The target was a DUF1643 domain-containing protein: MEKSATISECGRYRYLLLRHWDAYCYALPVCMLNPSTADDQNDDPTIRELIHFAKLWGYGGLHIVNLCAFRASHPADMQAASDPVGPENNRYLREALDYARFHDTPMLAAWGDGGAFNARETWMCSKAAHHSVDLACLGITKGDHPKHPMSRGKNRIPRDQQPIMWRKVRDASMGWVD

The starting design was a 75-residue minibinder: MKELIELLIKSEEELNELVKALAEKLGVEYSPEKFEVVDIFVYPIKKNKARVFVYLKSKEDGKKVTVFGSVKIKQ

Computed backbone of the complex, before any changes:
């Protein structure tokens, strides 16, 4: 399995995490809330769960970006940072959408209820529509947000979960006229 | 970004060598006879390092492949 990450020079931001196990299949593009402990060599439980679903759905890898690139184990620490998003993050988010468009694949949205922070969910949904990329998810929370892969309790995700279309480009484009 | 691309790729030969190296790392057999380069994205990581994505399309069947990696930037 090929593994890499793009971490800022200061070490506080992870803009991109790549995993690839089948060179002839494109990766599943995924947008999370913010990075935690995974790096170029090490997978955390969230990344292992995403590998499971990507393999189940026939993808050859993972192309992971985040609404906010600040590395923190707890969302509260990310929210307290002076720049939670990161100076280069929007470029990597747009590239991930270009990747999804090029391969005609939806992007998996998996940032949880925390995606409302700093209007990042709204921003990302708007950019996905602009790039003609559908957003899929693992399930929808009570608050109408895409479930985090490690959701528990009532939000637990079955091991055989198929992707759910959450935001379709057609539905988004029907919301404007001119 | 254009300036960084120009530093990395000064000729068609250098482009093909870069794409071939990225493809080989991923187990993809690249040649300019087999693939069209559709687009290239280059992002600085450090002063002397960049992340590169190359979007390819098969000339035979239109299959789309993306190759990627990190490359060193020589002054």
């Amino acid at each position: 399995m090929e593994k890499s990450a793009t971490i800022s020079e200061c070490g506080r931001y992870r803009y991109l995490l790549l995993r690839h196990w089948d060179a002839y299949c494109y990766a599943l593009p995924v947008c999370m809330l913010n990075p935690s402990t995974a790096d170029d060599q090490n997978d955390d439980p969230t990344i292992r769960e995403l590998i499971h679903f990507a393999k189940l759905w026939g993808y050859g890898g993972l192309h992971i970006v985040n609404l906010c690139a600040f590395r923190a184990s707890h969302p509260a620490d990310m929210q307290a940072a002076s720049d939670p998003v990161g100076p280069e993050n929007n470029r990597y988010l747009r590239e991930a959408l270009d990747y999804a468009r090029f391969h005609d694949t939806p992007m998996l949205a998996a940032w949880g209820d925390g995606g409302a922070f700093n209007a990042r969910e709204t921003w990302m949904c708007s950019k996905a529509a602009h790039h003609s990329v559908d957003l899929a998810c693992l399930g929808i929370t009570k608050g109408d947000h895409p479930k985090h892969p490690m959701s528990r309790g009532k939000n637990r995700i079955p091991r055989d979960q198929q992707p759910i279309m959450w935001r379709k480009v057609r539905d988004a484009s029907m919301g404007w006229v001119d | 970004m254009k300036e960084l691309i120009e530093l990395l790729i000064k000729s068609e030969e250098e482009l093909n060598e870069l794409v071939k190296a990225l493809a080989e790392k991923l187990g993809v057999e690249y040649s300019p006879e087999k693939f069209e380069v559709v687009d290239i994205f280059v992002y600085p990581i450090k002063k002397n390092k960049a992340r590169v994505f190359v979007y390819l399309k098969s000339k035979e069947d239109g299959k789309k492949v993306t190759v990627f990696g990190s490359v060193k930037i020589k002054q």

The site spanned a set of strands and a neighboring helical surface on the target. The strands offered polar Glu2, Ser4 and Thr6, hydrophobic Leu16 and Leu18, and His20 and His63. The helical side ran from Arg91 to His103, mixing aromatic Tyr92, Tyr99 and Phe102 with acidic Glu95 and Asp98. Loop residues such as Tyr24 and Asp104 completed the site, which the binder met mainly with three strands of its own.

All structures and effects here were computed, not measured in experiments. Each variant carried substitutions in the binder and was compared with the parent sequence, meaning the best design up to that point.

## R51F/K63E/K64A/F68W

The R51F/K63E/K64A/F68W variant was predicted to bind far less tightly than the parent sequence. In the parent, Arg51 on strand 2 hydrogen-bonded to target Ser4 and Thr6. On strand 3, Lys64 formed a salt bridge with target Asp104, and Phe68 rested against target Leu18 and His20. Phenylalanine and alanine side chains cannot supply those polar links, but the variant had no reliable placement, leaving the cause open.

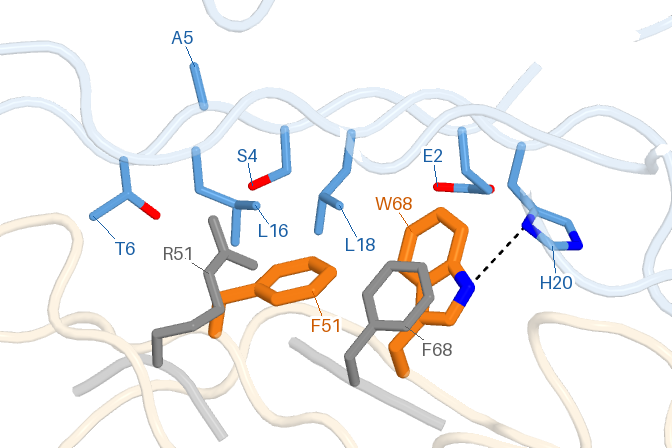
R51F and F68W, with old side chains in gray, new ones in orange, and target residues including Ser4, Thr6, Leu18 and His20 in blue. Each close-up shows one of several predicted models, with close polar atoms joined by dashes; some don't hold up in repeat predictions, and the text doesn't count them.

## I45H/Y55N

What I45H/Y55N did to predicted binding was reduce it sharply. Binder Ile45 had only grazed the target, whereas Tyr55, on strand 2, had hydrogen-bonded to target Glu95 and lain against Asp98, Tyr99 and Phe102. No convincing complex emerged. Losing the tyrosine ring seemed the likelier cause, though the substitutions were not separated.

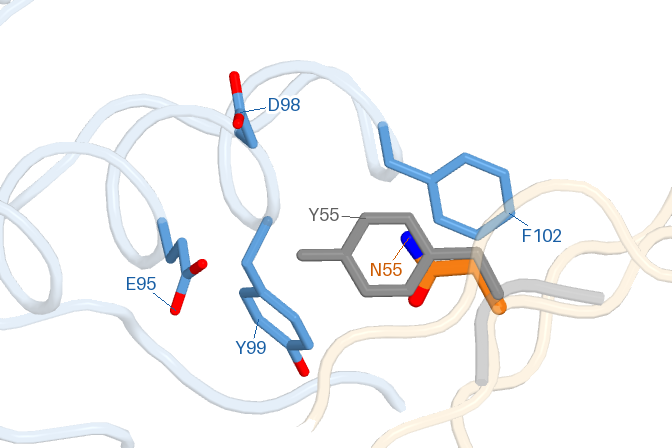
Y55N with target Glu95, Asp98, Tyr99 and Phe102.

## F41A

When the binder took on F41A, the result was an improvement in predicted binding. Phe41, on strand 1, had brushed target Asp98, and alanine only brushed target Glu95. Binder Tyr43 gained a hydrogen bond to Glu95, while binder Tyr55 lost its contact with Asp98 and its bond to the target's Tyr99 backbone. Removing a bulky, little-used ring may have let its neighbors settle differently. F41A was carried forward.

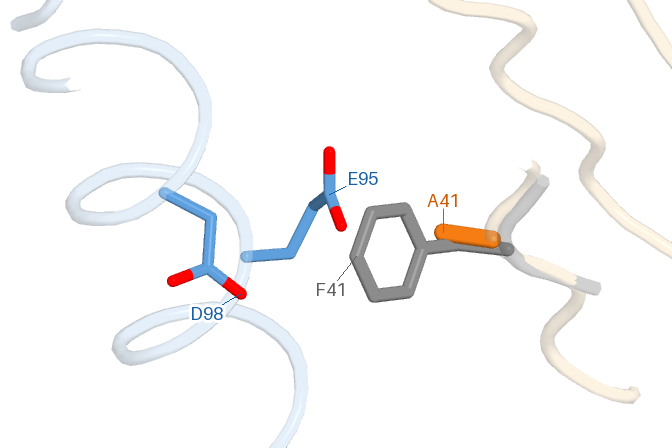
F41A with target Glu95 and Asp98.

## Y43F

Y43F amounted to a neutral substitution for modelled binding and was not kept. Phenylalanine on strand 1 still lay against target Arg91, Tyr92 and Glu95, but had no hydroxyl to bond with Glu95. Packing apparently mattered more here than that hydrogen bond.

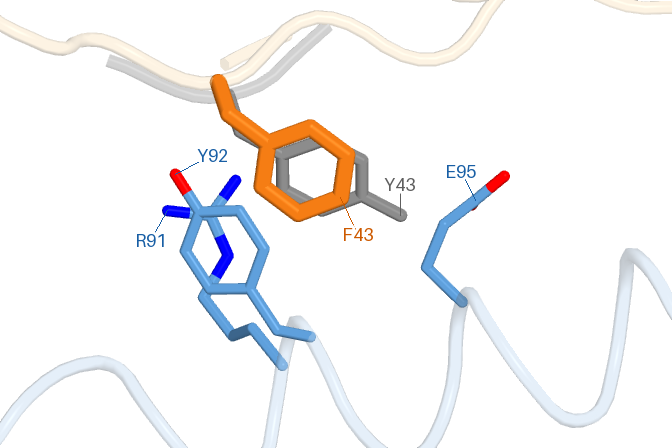
Y43F with target Arg91, Tyr92 and Glu95.

## Y43N/R51Y

With Y43N/R51Y, the binder's predicted engagement was impaired. The small, polar Asn43 reached only target Tyr92. Binder Tyr51 kept a hydrogen bond to target Ser4, lost the one to Thr6, and shifted from Leu16 to Leu18. Either loss could have contributed.

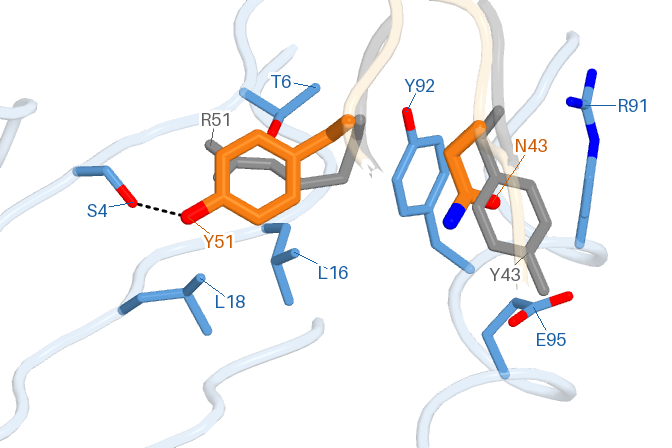
R51Y and Y43N with target residues including Ser4, Thr6, Tyr92 and Glu95.

## K25M/K47Y

The K25M/K47Y variant was expected to bind less tightly than the parent sequence. Lys25, on the binder's second helix, had formed a salt bridge with target Glu2, which uncharged methionine could not maintain. Binder loop position 47 also lost its faint contact with target Glu9. Both substitutions removed positive charge near an acidic residue, a plausible cost.

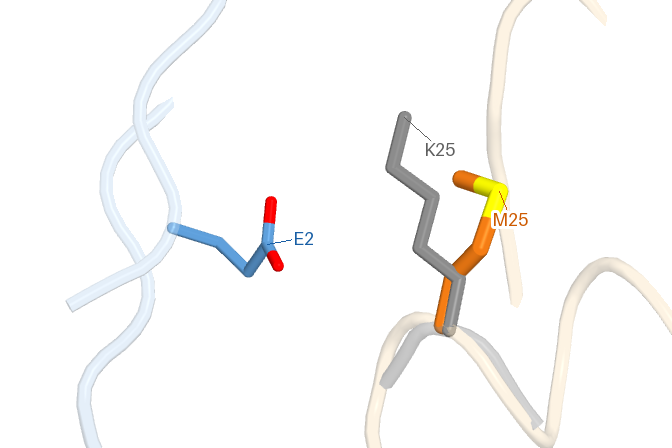
K25M with target Glu2.

## R51E

The effect of R51E on computed binding was a large reduction. Binder Glu51 touched target Leu18 but gave up arginine's hydrogen bonds to Ser4 and Thr6 and its contact with Leu16. Binder Phe53 also lost touch with target Glu95, and a new contact between binder Met1 and target Arg91 did not compensate. A shorter, negative side chain that cannot donate hydrogen bonds seemed poorly suited to this patch.

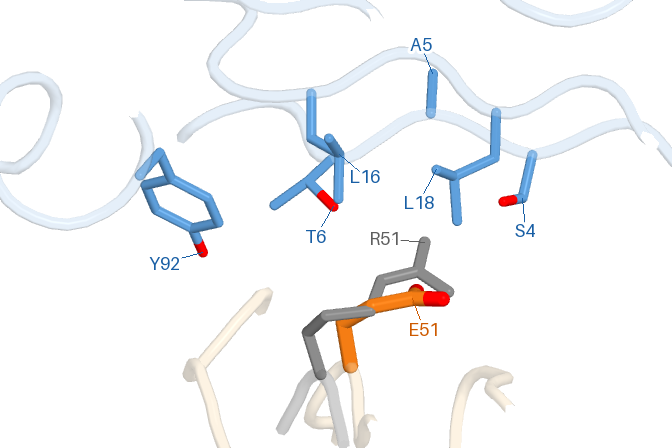
R51E with target residues including Ser4, Thr6, Leu16 and Leu18.

## V28H/A41E/Y55S/L56D

Taking on V28H/A41E/Y55S/L56D resulted in a large predicted loss of binding. The variant could not be placed with confidence, so any explanation was tentative. Serine removed the binder's Tyr55 ring from target Tyr99 and Phe102, and binder Glu41 would have brought negative charge near target Glu95. The binder also traded hydrophobic Val28, which had leaned on target Tyr24, and Leu56 for polar residues.

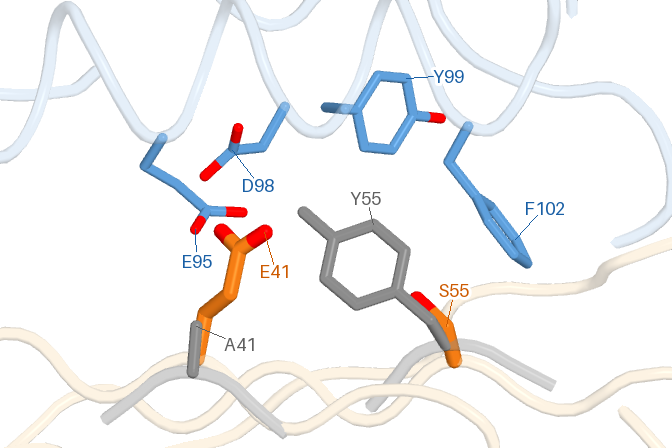
Y55S and A41E, overlaid on the parent's pose, with target Glu95, Asp98, Tyr99 and Phe102.

## K47T/F68L

K47T/F68L came out as a neutral change for predicted binding, and the parent sequence stayed. Binder Thr47 skimmed target Glu9, as lysine had. Binder Leu68 made only light contact with target Leu18 and His63, and binder Phe53 lost its own contact with His63. The thinner packing did not explain the unchanged result.

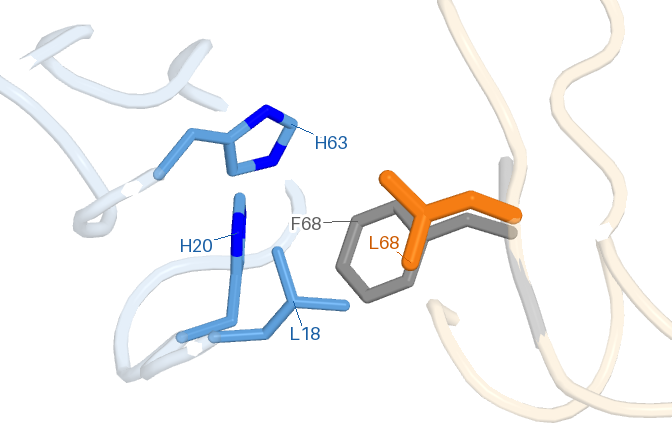
F68L with target Leu18, His20 and His63.

## Y43F/Y55L

With Y43F/Y55L, modelled engagement was severely impaired, and no dependable binding arrangement remained. Because Y43F alone had been neutral in the same parent, this pointed to Y55L. Leucine is hydrophobic, but lacks both the hydroxyl that bonded to target Glu95 and the flat ring that met Tyr99 and Phe102.

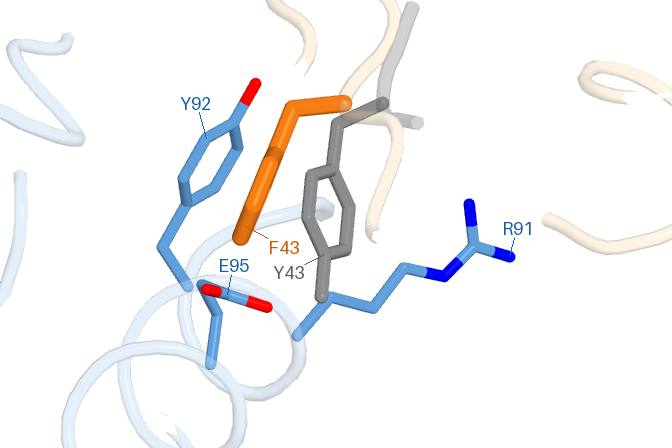
Y43F, overlaid on the parent's pose, with target Arg91, Tyr92 and Glu95.

## A41E/P44M/I45L/L56F

The A41E/P44M/I45L/L56F variant was predicted to bind much less tightly. Of these binder residues, only Ile45 had made firm contact, with target Thr6. Repulsion between binder Glu41 and target Glu95, or a reshaped strand 1, might have contributed, but there was no trustworthy complex to check.

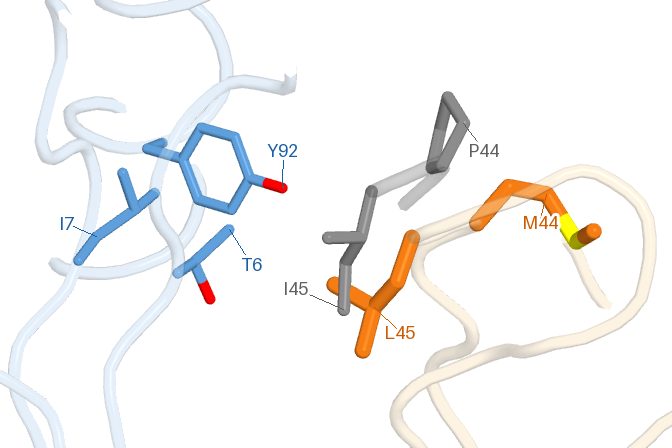
I45L and P44M with target Thr6, Ile7 and Tyr92.

## E29D/D39K

What E29D/D39K did to predicted binding was improve it. Asp39, on binder strand 1, had lacked a steady partner, whereas lysine formed a salt bridge with target Asp98. In a binder loop, Asp29 turned a glancing contact with target Tyr24 into a backbone hydrogen bond. Either could have helped, and both substitutions joined F41A in the parent sequence.

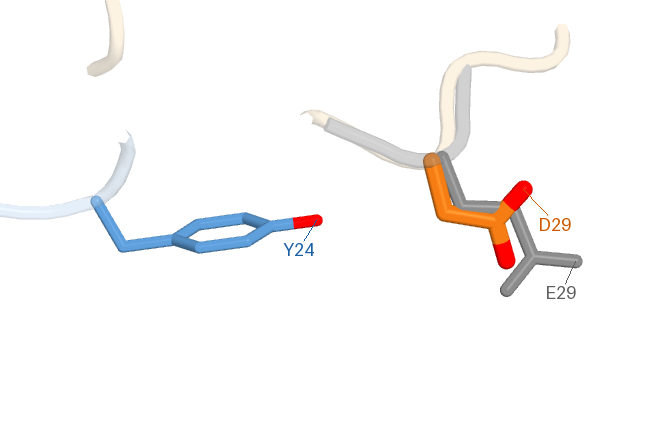
E29D with target Tyr24.

## D29M/T66Y

When the binder took on D29M/T66Y, the result was a steep loss of computed binding. Thr66, on strand 3, had fitted against target Tyr99 and hydrogen-bonded to His103, and tyrosine may have been too large there. The binder loop's bond to target Tyr24 could also have suffered, but the variant's position was too uncertain to tell.

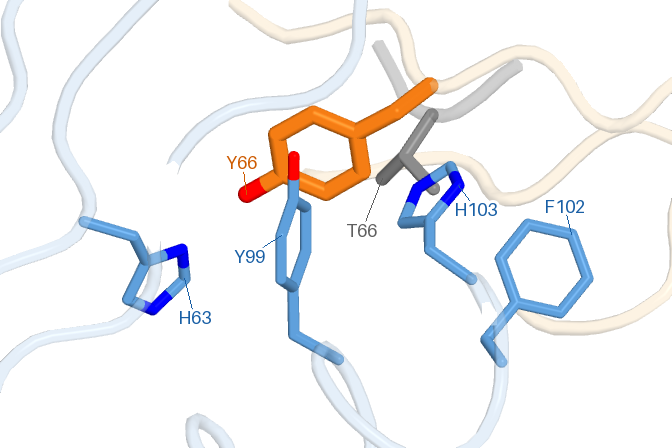
T66Y with target His63, Tyr99, Phe102 and His103.

## Y55N/K64H

Y55N/K64H was a major downgrade to predicted binding, with no well-defined complex. Both original binder residues had pressed against target Phe102, and Lys64 had also bonded to its backbone and paired with target Asp104. Asparagine lacks the ring, and histidine is shorter than lysine and mostly uncharged, so both probably fitted this end of the site less well.

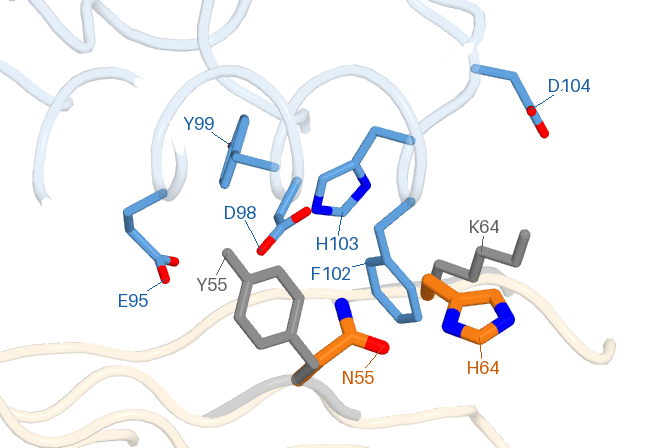
Y55N and K64H, overlaid on the parent's pose, with target residues including Glu95, Tyr99, Phe102 and Asp104.

## K25N/K39N/F53Y/Y55H

With K25N/K39N/F53Y/Y55H, expected engagement was greatly impaired. The binder lost the Lys39 charge that paired with target Asp98, replaced Tyr55, and added a hydroxyl to the Phe53 ring beside the target's hydrophobic Leu16. Without a credible bound structure, these possible costs could not be told apart.

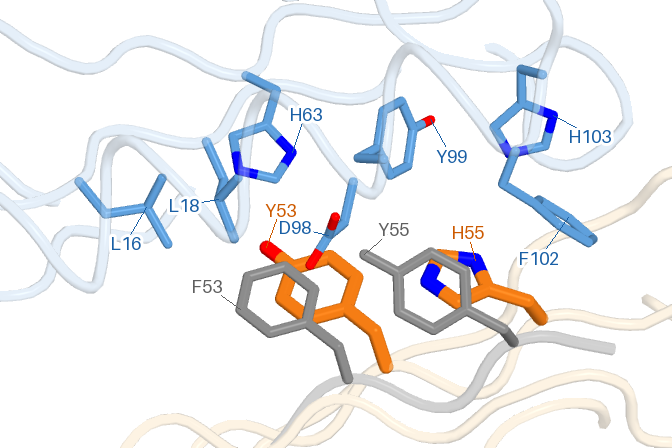
F53Y and Y55H with target residues including Leu16, Leu18, Tyr99 and Phe102.

## R51Q

The R51Q variant was predicted to bind less tightly than the parent sequence. Glutamine retained the hydrogen bond to target Thr6 and the contact with Leu16, but no longer bonded to Ser4. The penalty was milder than with glutamate, perhaps because a neutral amide can still donate hydrogen bonds.

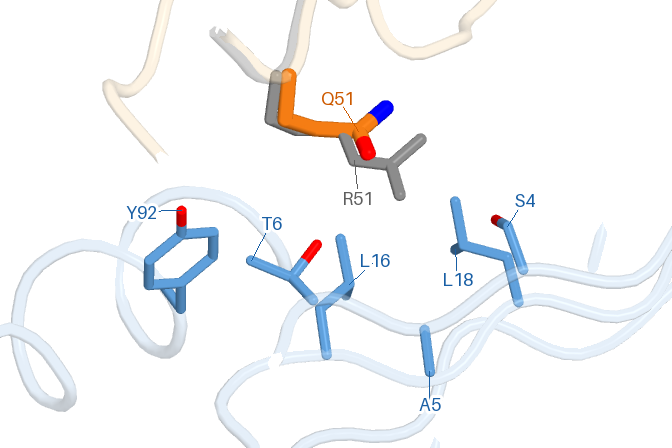
R51Q with target residues including Ser4, Thr6 and Leu16.

## Y43L/R51Q/F68Y/S70K

The effect of Y43L/R51Q/F68Y/S70K on modelled binding was an improvement. Binder Leu43 still covered target Arg91, Tyr92 and Glu95, and Gln51 again bonded to target Thr6. On strand 3, Tyr68 stayed against target Leu18 and gained a hydrogen bond to His20, while Lys70 reached the backbone of target Ala5, where serine had made no lasting contact. Binder Pro44 also gained a backbone hydrogen bond to target Tyr92, and binder Phe53 met target Leu18.

Since R51Q alone had been unfavorable, the other substitutions together apparently outweighed or altered its effect, though none could be singled out. All four were carried forward.

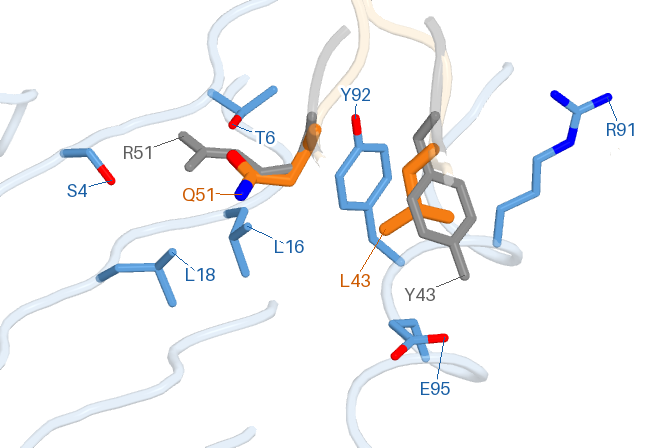
R51Q and Y43L with target residues including Thr6, Leu16, Arg91, Tyr92 and Glu95.

## L26N/A41K/L43Y/Y68F

Taking on L26N/A41K/L43Y/Y68F resulted in a loss of predicted binding. Binder Lys41 formed salt bridges with target Glu95 and Asp98, but binder Lys39 lost its own, suggesting that the lysines competed. Binder Asn26 gave up leucine's packing against target Glu2. Although binder Tyr43 regained its bond to Glu95, the hydrogen bonds to target His20 and Tyr92 disappeared. The new charge pairs apparently did not cover these losses.

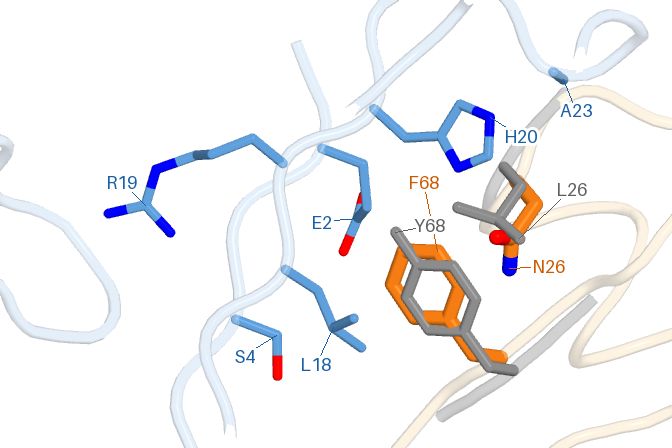
Y68F and L26N with target residues including Glu2, Leu18, His20 and Ala23.

## The final design

The best design carried E29D/D39K/F41A/Y43L/R51Q/F68Y/S70K and was predicted to bind far better than the start, with a confidently modelled interface.

Its sequence was: MKELIELLIKSEEELNELVKALAEKLGVDYSPEKFEVVKIAVLPIKKNKAQVFVYLKSKEDGKKVTVYGKVKIKQ

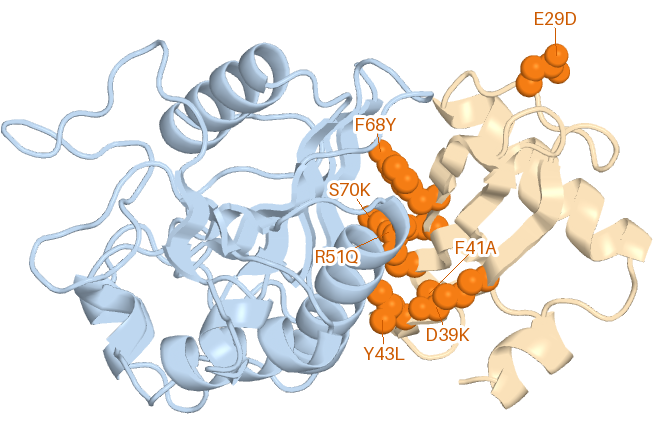
The final complex, with the target in pale blue, the binder in pale orange, and side chains that differ from the start as orange spheres.

Against the target's helical side, the predictions favored tyrosine at binder position 55, bonding to target Glu95 and packing with Tyr99 and Phe102. Every variant that replaced it fared far worse, although none changed it alone. Binder position 43 appeared to need hydrophobic bulk more than a hydroxyl, and position 41 did better with alanine than phenylalanine. The favored design also paired binder Lys39 and Lys64 with target Asp98 and Asp104, and kept a compact, polar Thr66 beside target His103.

Against the target's strands, the predictions favored binder Phe53 and Tyr68 over the leucine patch, with Lys70 reaching the target backbone, though leucine was tolerated at 68. Binder position 51 suited a long hydrogen-bond donor able to reach target Thr6, with arginine ahead of glutamine in a direct comparison. The clearest things to avoid were an acid at 51 and the loss of Tyr55. On weaker evidence from combined substitutions, the predictions also disfavored an acid at 41, a small polar residue at 43, a bulky one at 66, and the removal of lysines facing the target's acidic residues.